A binder at this site has to cover a broad patch of aromatic and aliphatic side chains while also accommodating the acidic groups and exposed backbone around it. The target is the molybdenum ABC transporter substrate-binding protein from Phytoactinopolyspora, possibly a single domain of it.

Target: MTRMTRFTALAAAVAIALPLASCGGDADYCDTVQDVMDEYQGFGVDDPADSDGINELASSIEDIADAAPDDIESDWRVTADALRTLADMDDPEVLDPETQQQFEEAQPSFDNISQHVMDECDIDLA

Starting design, a 66-residue minibinder: EEEEKAEKILELLEDMIEKLKEKGNKFRAIFYAAYIRKLAKKAGEDEEVAEVARKAYEYVYKMLNN

Predicted structure:
């Protein structure tokens, strides 16, 4: 009797999976990833190519990193750092060896992110 | 000097094409869109760079507009 009443009134209303999803961080993380991808899908080649658009994307990726599980967080930050380097550099610096090294080292992070997002969020970035 | 710069840019563009063909994803495509633009702008009016950059953009568009 008491169990039925409490279950019906409270459990149904509080059966929001917030705490359980938050414990893994995956639901909040996945929502953040989806929001960023939705915002920047339309900005693909045409819009984010200027410094302001690239820096906005980098900020959004830093927001993803803040929500990310520990095992992928650094890959998101490497990606954001590469974008900020790209946004801040002038034309002469785009060919500096250290710049190219950073961008080459970011490539594994792009791969790790794609795999992790598919596995954890069922979001296909391929 | 300008040829050395163009050759370096071509190398980078070809590497991006290879990565998009091998293991593309929309996130890599967004990053490459911005980087390809910077590289093509750096190359100026070099016709070989423009052709390879267009090829690289084709792969980017495919990834973004599946």
């Amino acid at each position: 009797m008491t169990r039925m009443t409490r279950f019906t009134a409270l459990a149904a209303a509080v059966a929001i999976a917030l705490p359980l999803a938050s414990c893994g961080g995956d639901a909040d993380y996945c929502d953040t990833v989806q929001d960023v991808m939705d915002e920047y899908q339309g900005f693909g080649v045409d819009d984010p190519a200027d410094s302001d658009g690239i820096n906005e994307l980098a900020s959004s990726i830093e927001d993803i990193a803040d929500a990310a599980p520990d095992d992928i967080e650094s890959d998101w930050r490497v990606t954001a750092d590469a974008l900020r380097t790209l946004a801040d550099m002038d034309d002469p610096e785009v060919l500096d060896p250290e710049t190219q090294q950073q961008f080459e080292e970011a490539q594994p992070s792009f791969d790790n992110i794609s795999q992790h997002v598919m596995d954890e969020c069922d979001i296909d970035l391929a | 000097e300008e040829e050395e710069k163009a050759e370096k840019i071509l190398e980078l563009l070809e590497d991006m094409i290879e990565k998009l063909k091998e293991k593309g994803n929309k996130f890599r495509a967004i990053f490459y869109a911005a980087y390809i633009r910077k590289l093509a702008k750096k190359a100026g009016e070099d016709e070989e760079v423009a052709e390879v950059a267009r090829k690289a953009y084709e792969y980017v568009y495919k990834m973004l507009n599946n």

All structures and outcomes here are computed, and none has been confirmed by experiment. Each candidate makes replacements in the parent, the best design so far.

## Candidate 1

Lys8, in the binder's first helix, has no lasting target contact. What does K8L do?

Prediction: The replacement is predicted to be tolerated, without gain, so the parent stays. Leu8 finds no steady partner either.

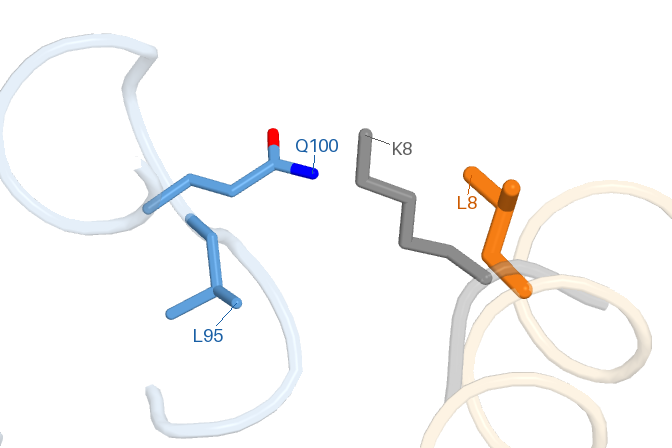
K8L near target Leu95 and Gln100, with the old side chain gray, the new one orange and target residues blue. The close-ups each come from a single predicted structure, whose polar contacts are dashed; the text follows the consensus of the predictions, so the two can differ.

## Candidate 2

Binder Asp15 makes no steady contact, loop residue Asn25 touches target Ser114 and Leu125, and Tyr35 in the second helix meets target Leu86 and Phe103. How do D15E, N25Q and Y35H fare?

Prediction: The set is computed to be strongly unfavorable. No reliable complex emerges. Histidine may cover the nonpolar patch poorly, but no replacement is isolated.

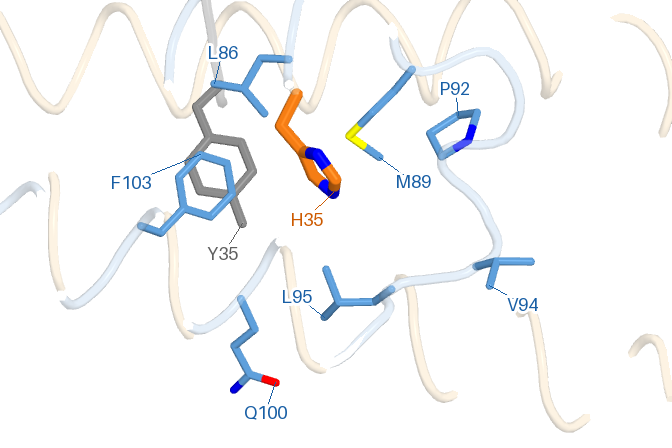
Y35H with target Leu86, Pro92 and Phe103.

## Candidate 3

Binder Arg28, in the second helix, hydrogen-bonds to target Gln107, lies against Phe110 and pairs with Asp111. What if R28D accompanies N25M, at the asparagine touching target Ser114 and Leu125?

Prediction: The pair is predicted to impair binding. The binder's placement becomes uncertain; a carboxylate facing target Asp111 is one plausible cause.

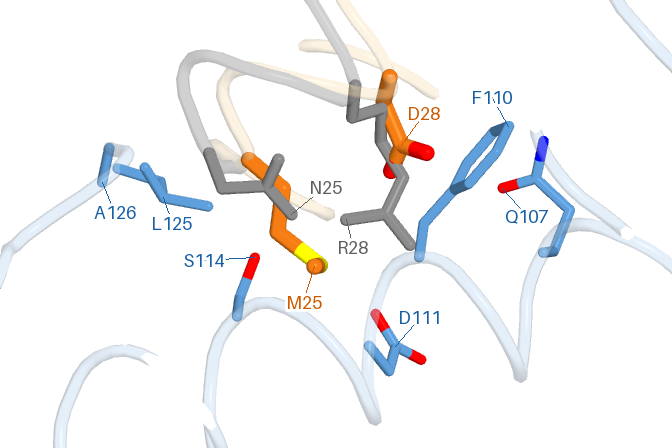
N25M and R28D with target Gln107, Phe110, Asp111 and Leu125.

## Candidate 4

What about R28Q alone, at the same arginine that engages target Gln107, Phe110 and Asp111?

Prediction: Glutamine is computed to be highly favorable, giving a new parent. It keeps only the Phe110 contact, while the binder's first helix reaches target Val94 and Leu95. A smaller, neutral side chain may let the binder seat better, outweighing the lost salt bridge.

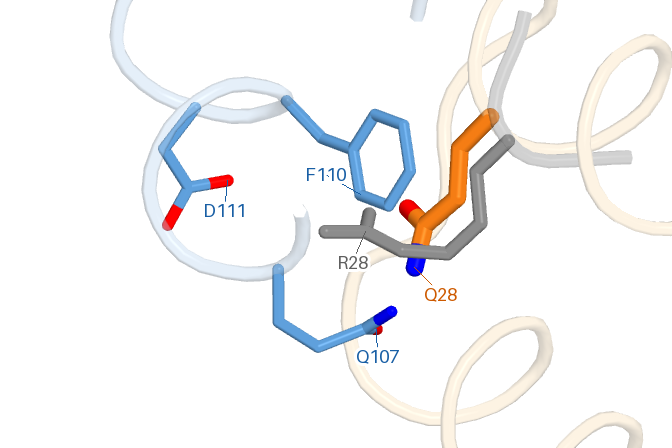
R28Q with target Gln107, Phe110 and Asp111.

## Candidate 5

Binder Phe31, in the second helix, sits among target Thr79, Ala82, Leu83, Phe103, Ala106 and Phe110. What is the effect of F31W?

Prediction: It is predicted to be very damaging. Trp31 hydrogen-bonds to the backbone of target Ala82 and reaches Leu86 and Thr99, but leaves Thr79, Ala106 and Phe110. The indole is probably too large to sit where the phenyl does.

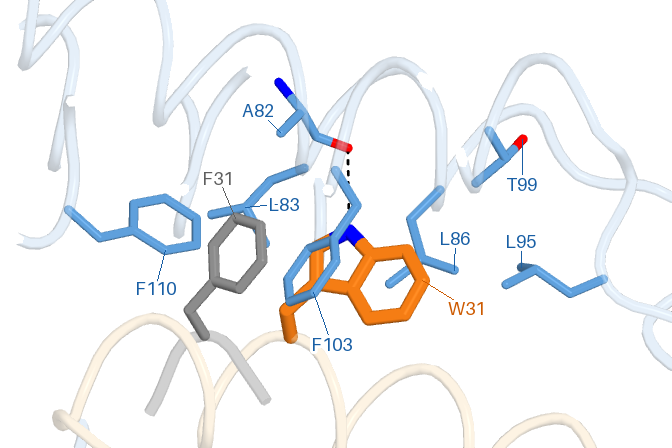
F31W with target Ala82, Leu83, Phe103 and Phe110.

## Candidate 6

Binder Met16, in the first helix, touches target Phe103; Ile30, in the second, touches target Met37, Tyr40, Phe43 and Leu57. How do M16N and I30L compare?

Prediction: Together they are computed to be unfavorable. Asn16 loses Phe103, while Leu30 keeps every partner except Met37. Reduced nonpolar packing is a possible explanation.

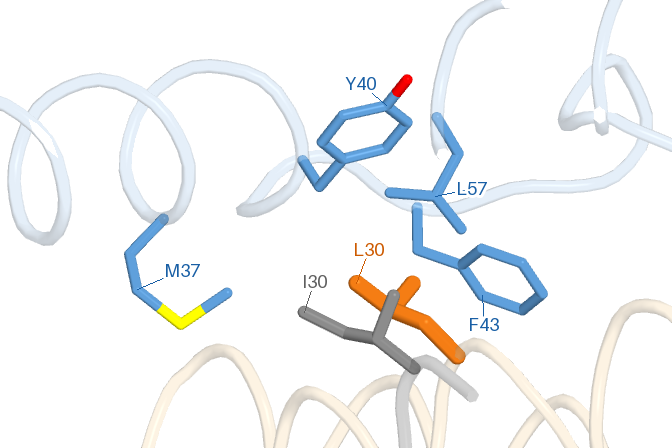
I30L with target Met37, Tyr40, Phe43 and Leu57.

## Candidate 7

Binder Ile9 grazes target Val94. In the second helix, Phe27 meets target Ile61, Trp76, Thr79, Phe110 and Ile113, and Leu39 meets target Leu95. What follows from I9L, F27M and L39F?

Prediction: The trio is predicted to impair binding severely. Leu9 loses contact, Met27 trades Ile61 and Thr79 for Met37 and Leu125, and Phe39 moves to target Pro92. The first helix also gives up contacts, so the cause is unresolved.

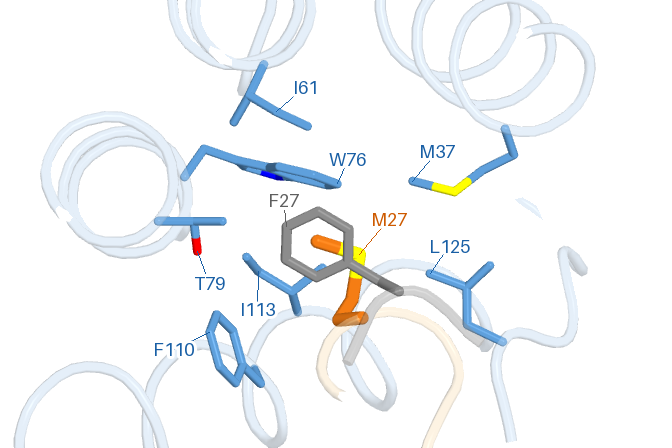
F27M with target Trp76, Phe110 and Ile113.

## Candidate 8

Binder Tyr32, in the second helix, rests against target Phe103, Gln107 and Phe110 and hydrogen-bonds to Gln107. What does Y32F do?

Prediction: A large loss of binding is predicted, with no dependable arrangement of the chains. Only the hydroxyl is removed, suggesting that its hydrogen bond matters in this parent.

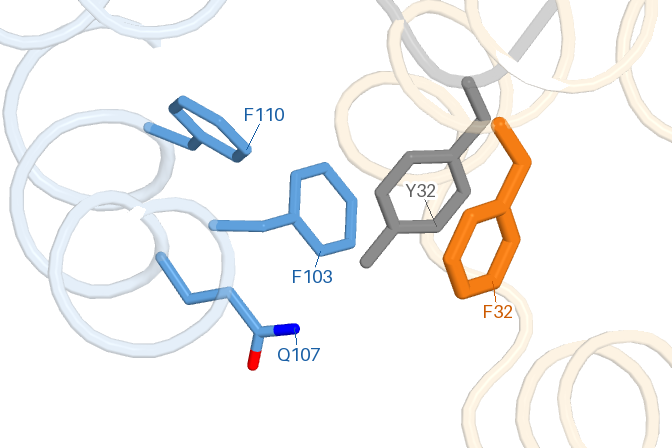
Y32F with target Phe103, Gln107 and Phe110.

## Candidate 9

Binder loop residue Gly24 has no steady partner, and Tyr57 in the third helix brushes target Gly44 and Val45. How do G24P and Y57R fare?

Prediction: The pair is predicted to be advantageous and carries forward. Pro24 touches target Ala126, Arg57 hydrogen-bonds to the Gly44 backbone, and binder Gln28 now bonds to target Gln107. A stiffer loop or the added hydrogen bonds could be responsible.

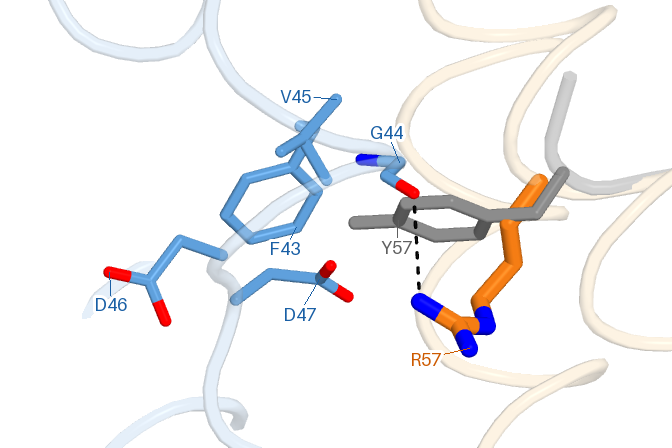
Y57R with target Gly44, Val45 and Asp47.

## Candidate 10

Binder Lys26 hydrogen-bonds to the backbone of target Leu125 and Ala126, Gln28 engages target Gln107 and Phe110, and Tyr61 lies along target Gly42 to Val45. What comes of K26M, Q28Y and Y61S?

Prediction: The combination is computed to be unfavorable. Met26 loses the Ala126 bond, Tyr28 adds one to target Asp111, and Ser61 loses contact. The binder shifts, perhaps reflecting more bulk at 28 or less at 61.

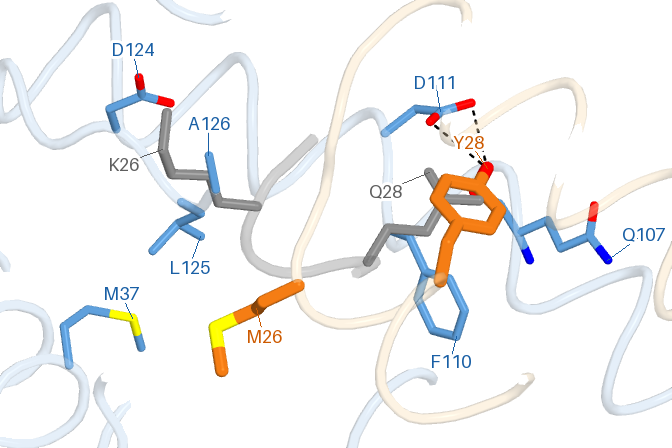
K26M and Q28Y with target Gln107, Asp111 and Leu125.

## Candidate 11

Binder Lys23 and Arg37 form salt bridges with target Asp111 and Asp47 respectively, and Gln28 bonds to target Gln107. What do K23E, Q28H and R37L do?

Prediction: They are predicted to be highly damaging. His28 adds a bond to Asp111, but Glu23 loses contact and Leu37 keeps only target Ala49. Removing positive charge beside an acidic surface probably contributes.

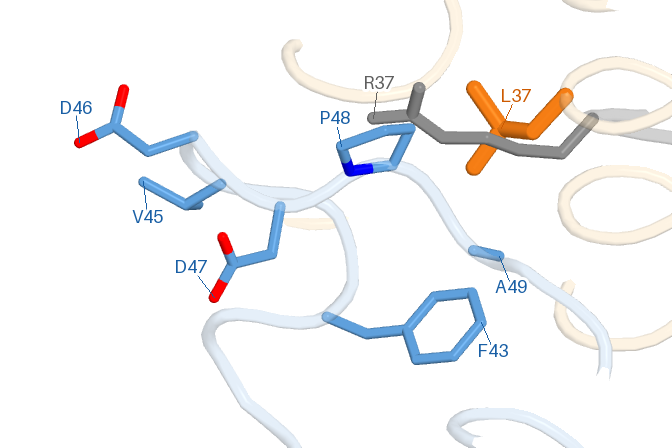
R37L with target Asp47 and Ala49.

## Candidate 12

Binder Ile9 touches target Leu95, Asn25 hydrogen-bonds to the backbone of target Phe110, and Ala33 meets target Phe43. How do I9L, N25R and A33W perform?

Prediction: The result is computed to be strongly unfavorable. The binder moves: Leu9 reaches target Glu93, Arg25 pairs with Asp111, and Trp33 lies on Gly44. The larger side chains may disturb a close fit.

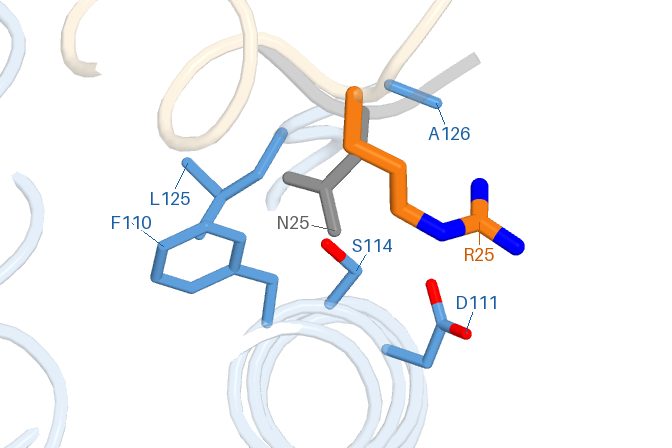
N25R with target Phe110, Asp111 and Ala126.

## Candidate 13

Binder Phe27 nestles among target Met37, Ile61, Trp76, Thr79, Phe110 and Ile113, while Tyr32 now only skims target Gln107. What happens with F27I and Y32M?

Prediction: Binding is predicted to be greatly impaired. Ile27 loses Met37, Ile61 and Thr79 but gains target Leu125, and Met32 has no steady contact. Losing tyrosine again is suspect, though the replacements cannot be separated.

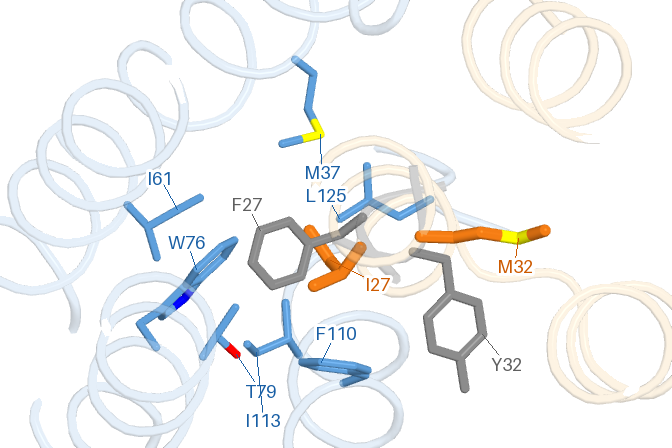
F27I and Y32M with target Trp76, Phe110 and Ile113.

## Candidate 14

In the binder's second helix, Lys26 bonds to target Leu125 and Ala126, and Lys41 touches target Asp91. What is the effect of K26F with K41R?

Prediction: This pair is predicted to be very damaging. Phe26 gains target Met37 but loses the Ala126 bond, and Arg41 merely brushes target Ala49. The acidic end of the target chain may prefer lysine.

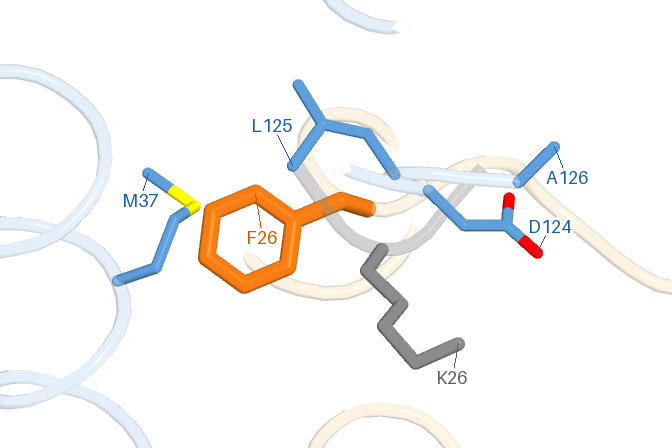
K26F with target Met37, Leu125 and Ala126.

## Candidate 15

Binder Lys19 grazes target Glu104 and Gln107, Phe27 occupies the pocket around target Trp76, and Ile30 meets target Met37, Tyr40, Phe43 and Leu57. How do K19R, F27V and I30L fare?

Prediction: The set is predicted to improve binding and becomes the parent. Arg19 forms a salt bridge with Glu104, Val27 touches only target Trp76 and Phe110, and Leu30 keeps its predecessor's partners. The salt bridge may account for the gain, but it is not isolated. Evidently position 27 need not be aromatic.

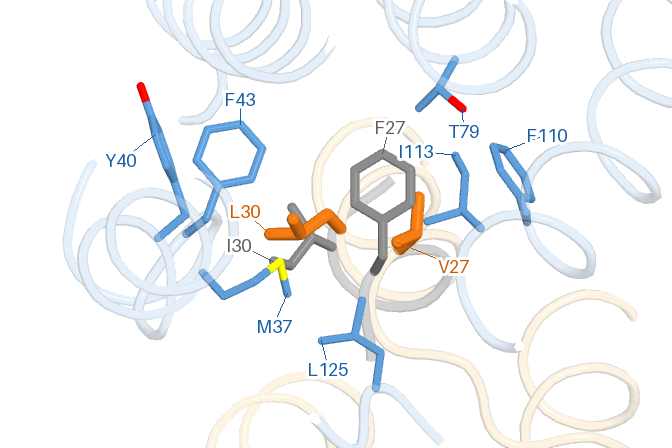
F27V and I30L with target Met37, Phe43 and Phe110.

## Candidate 16

In the binder's third helix, Glu51 has no steady partner and Tyr61 touches target Gly42 and Val45. What do E51R and Y61R do?

Prediction: They are predicted to be tolerated, with no clear change, and the parent stands. Arg51 makes no lasting contact, and Arg61 retains Val45.

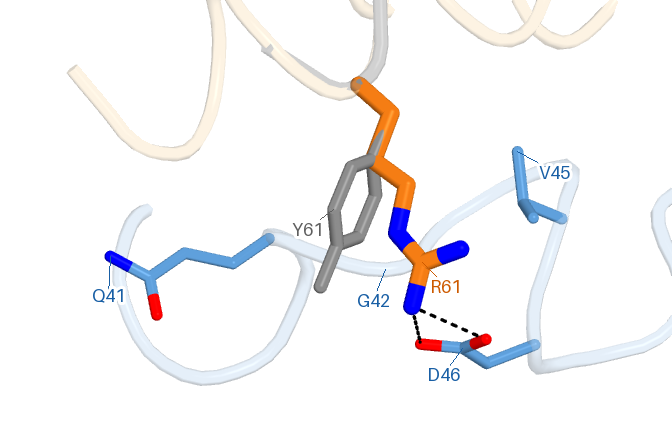
Y61R with target Gly42 and Val45.

## What the target wants

Candidate 15 is the best overall, carrying K19R, G24P, F27V, R28Q, I30L and Y57R. Its interface is modelled with confidence, and it is predicted to bind far better than the start.

Final design: EEEEKAEKILELLEDMIERLKEKPNKVQALFYAAYIRKLAKKAGEDEEVAEVARKAREYVYKMLNN

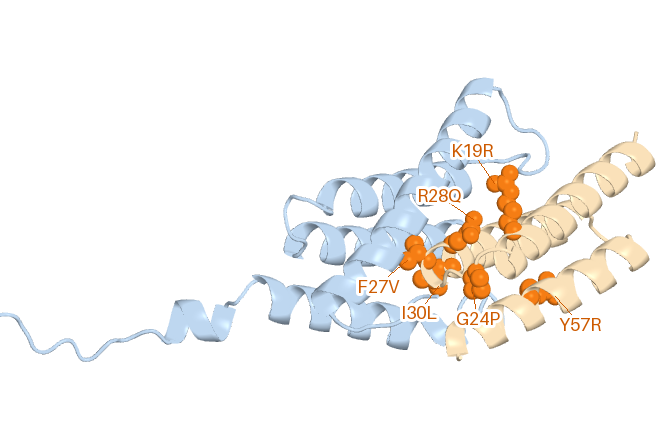
The final complex, target pale blue and binder pale orange, with side chains that differ from the start as orange spheres.

The predictions favor a nonpolar face on the binder's second helix: Val27 against target Trp76 and Phe110, Leu30 against Met37, Tyr40, Phe43 and Leu57, and Phe31 and Tyr35 against Leu86 and Phe103. The clearest single-replacement evidence supports glutamine over arginine at binder position 28, phenylalanine over tryptophan at 31, and tyrosine over phenylalanine at 32.

Around this core, the predictions favor basic side chains, with binder Arg19, Lys23 and Lys42 pairing with target Glu104, Asp111 and Asp91, and binder Asn25, Lys26 and Lys38 bonding to target backbone. Grouped replacements suggest, less firmly, avoiding acids near target Asp111, nonpolar residues at binder positions 26 and 37, and extra bulk at 25 and 33. A new hydrogen bond or salt bridge does not ensure a predicted gain when the surrounding fit suffers.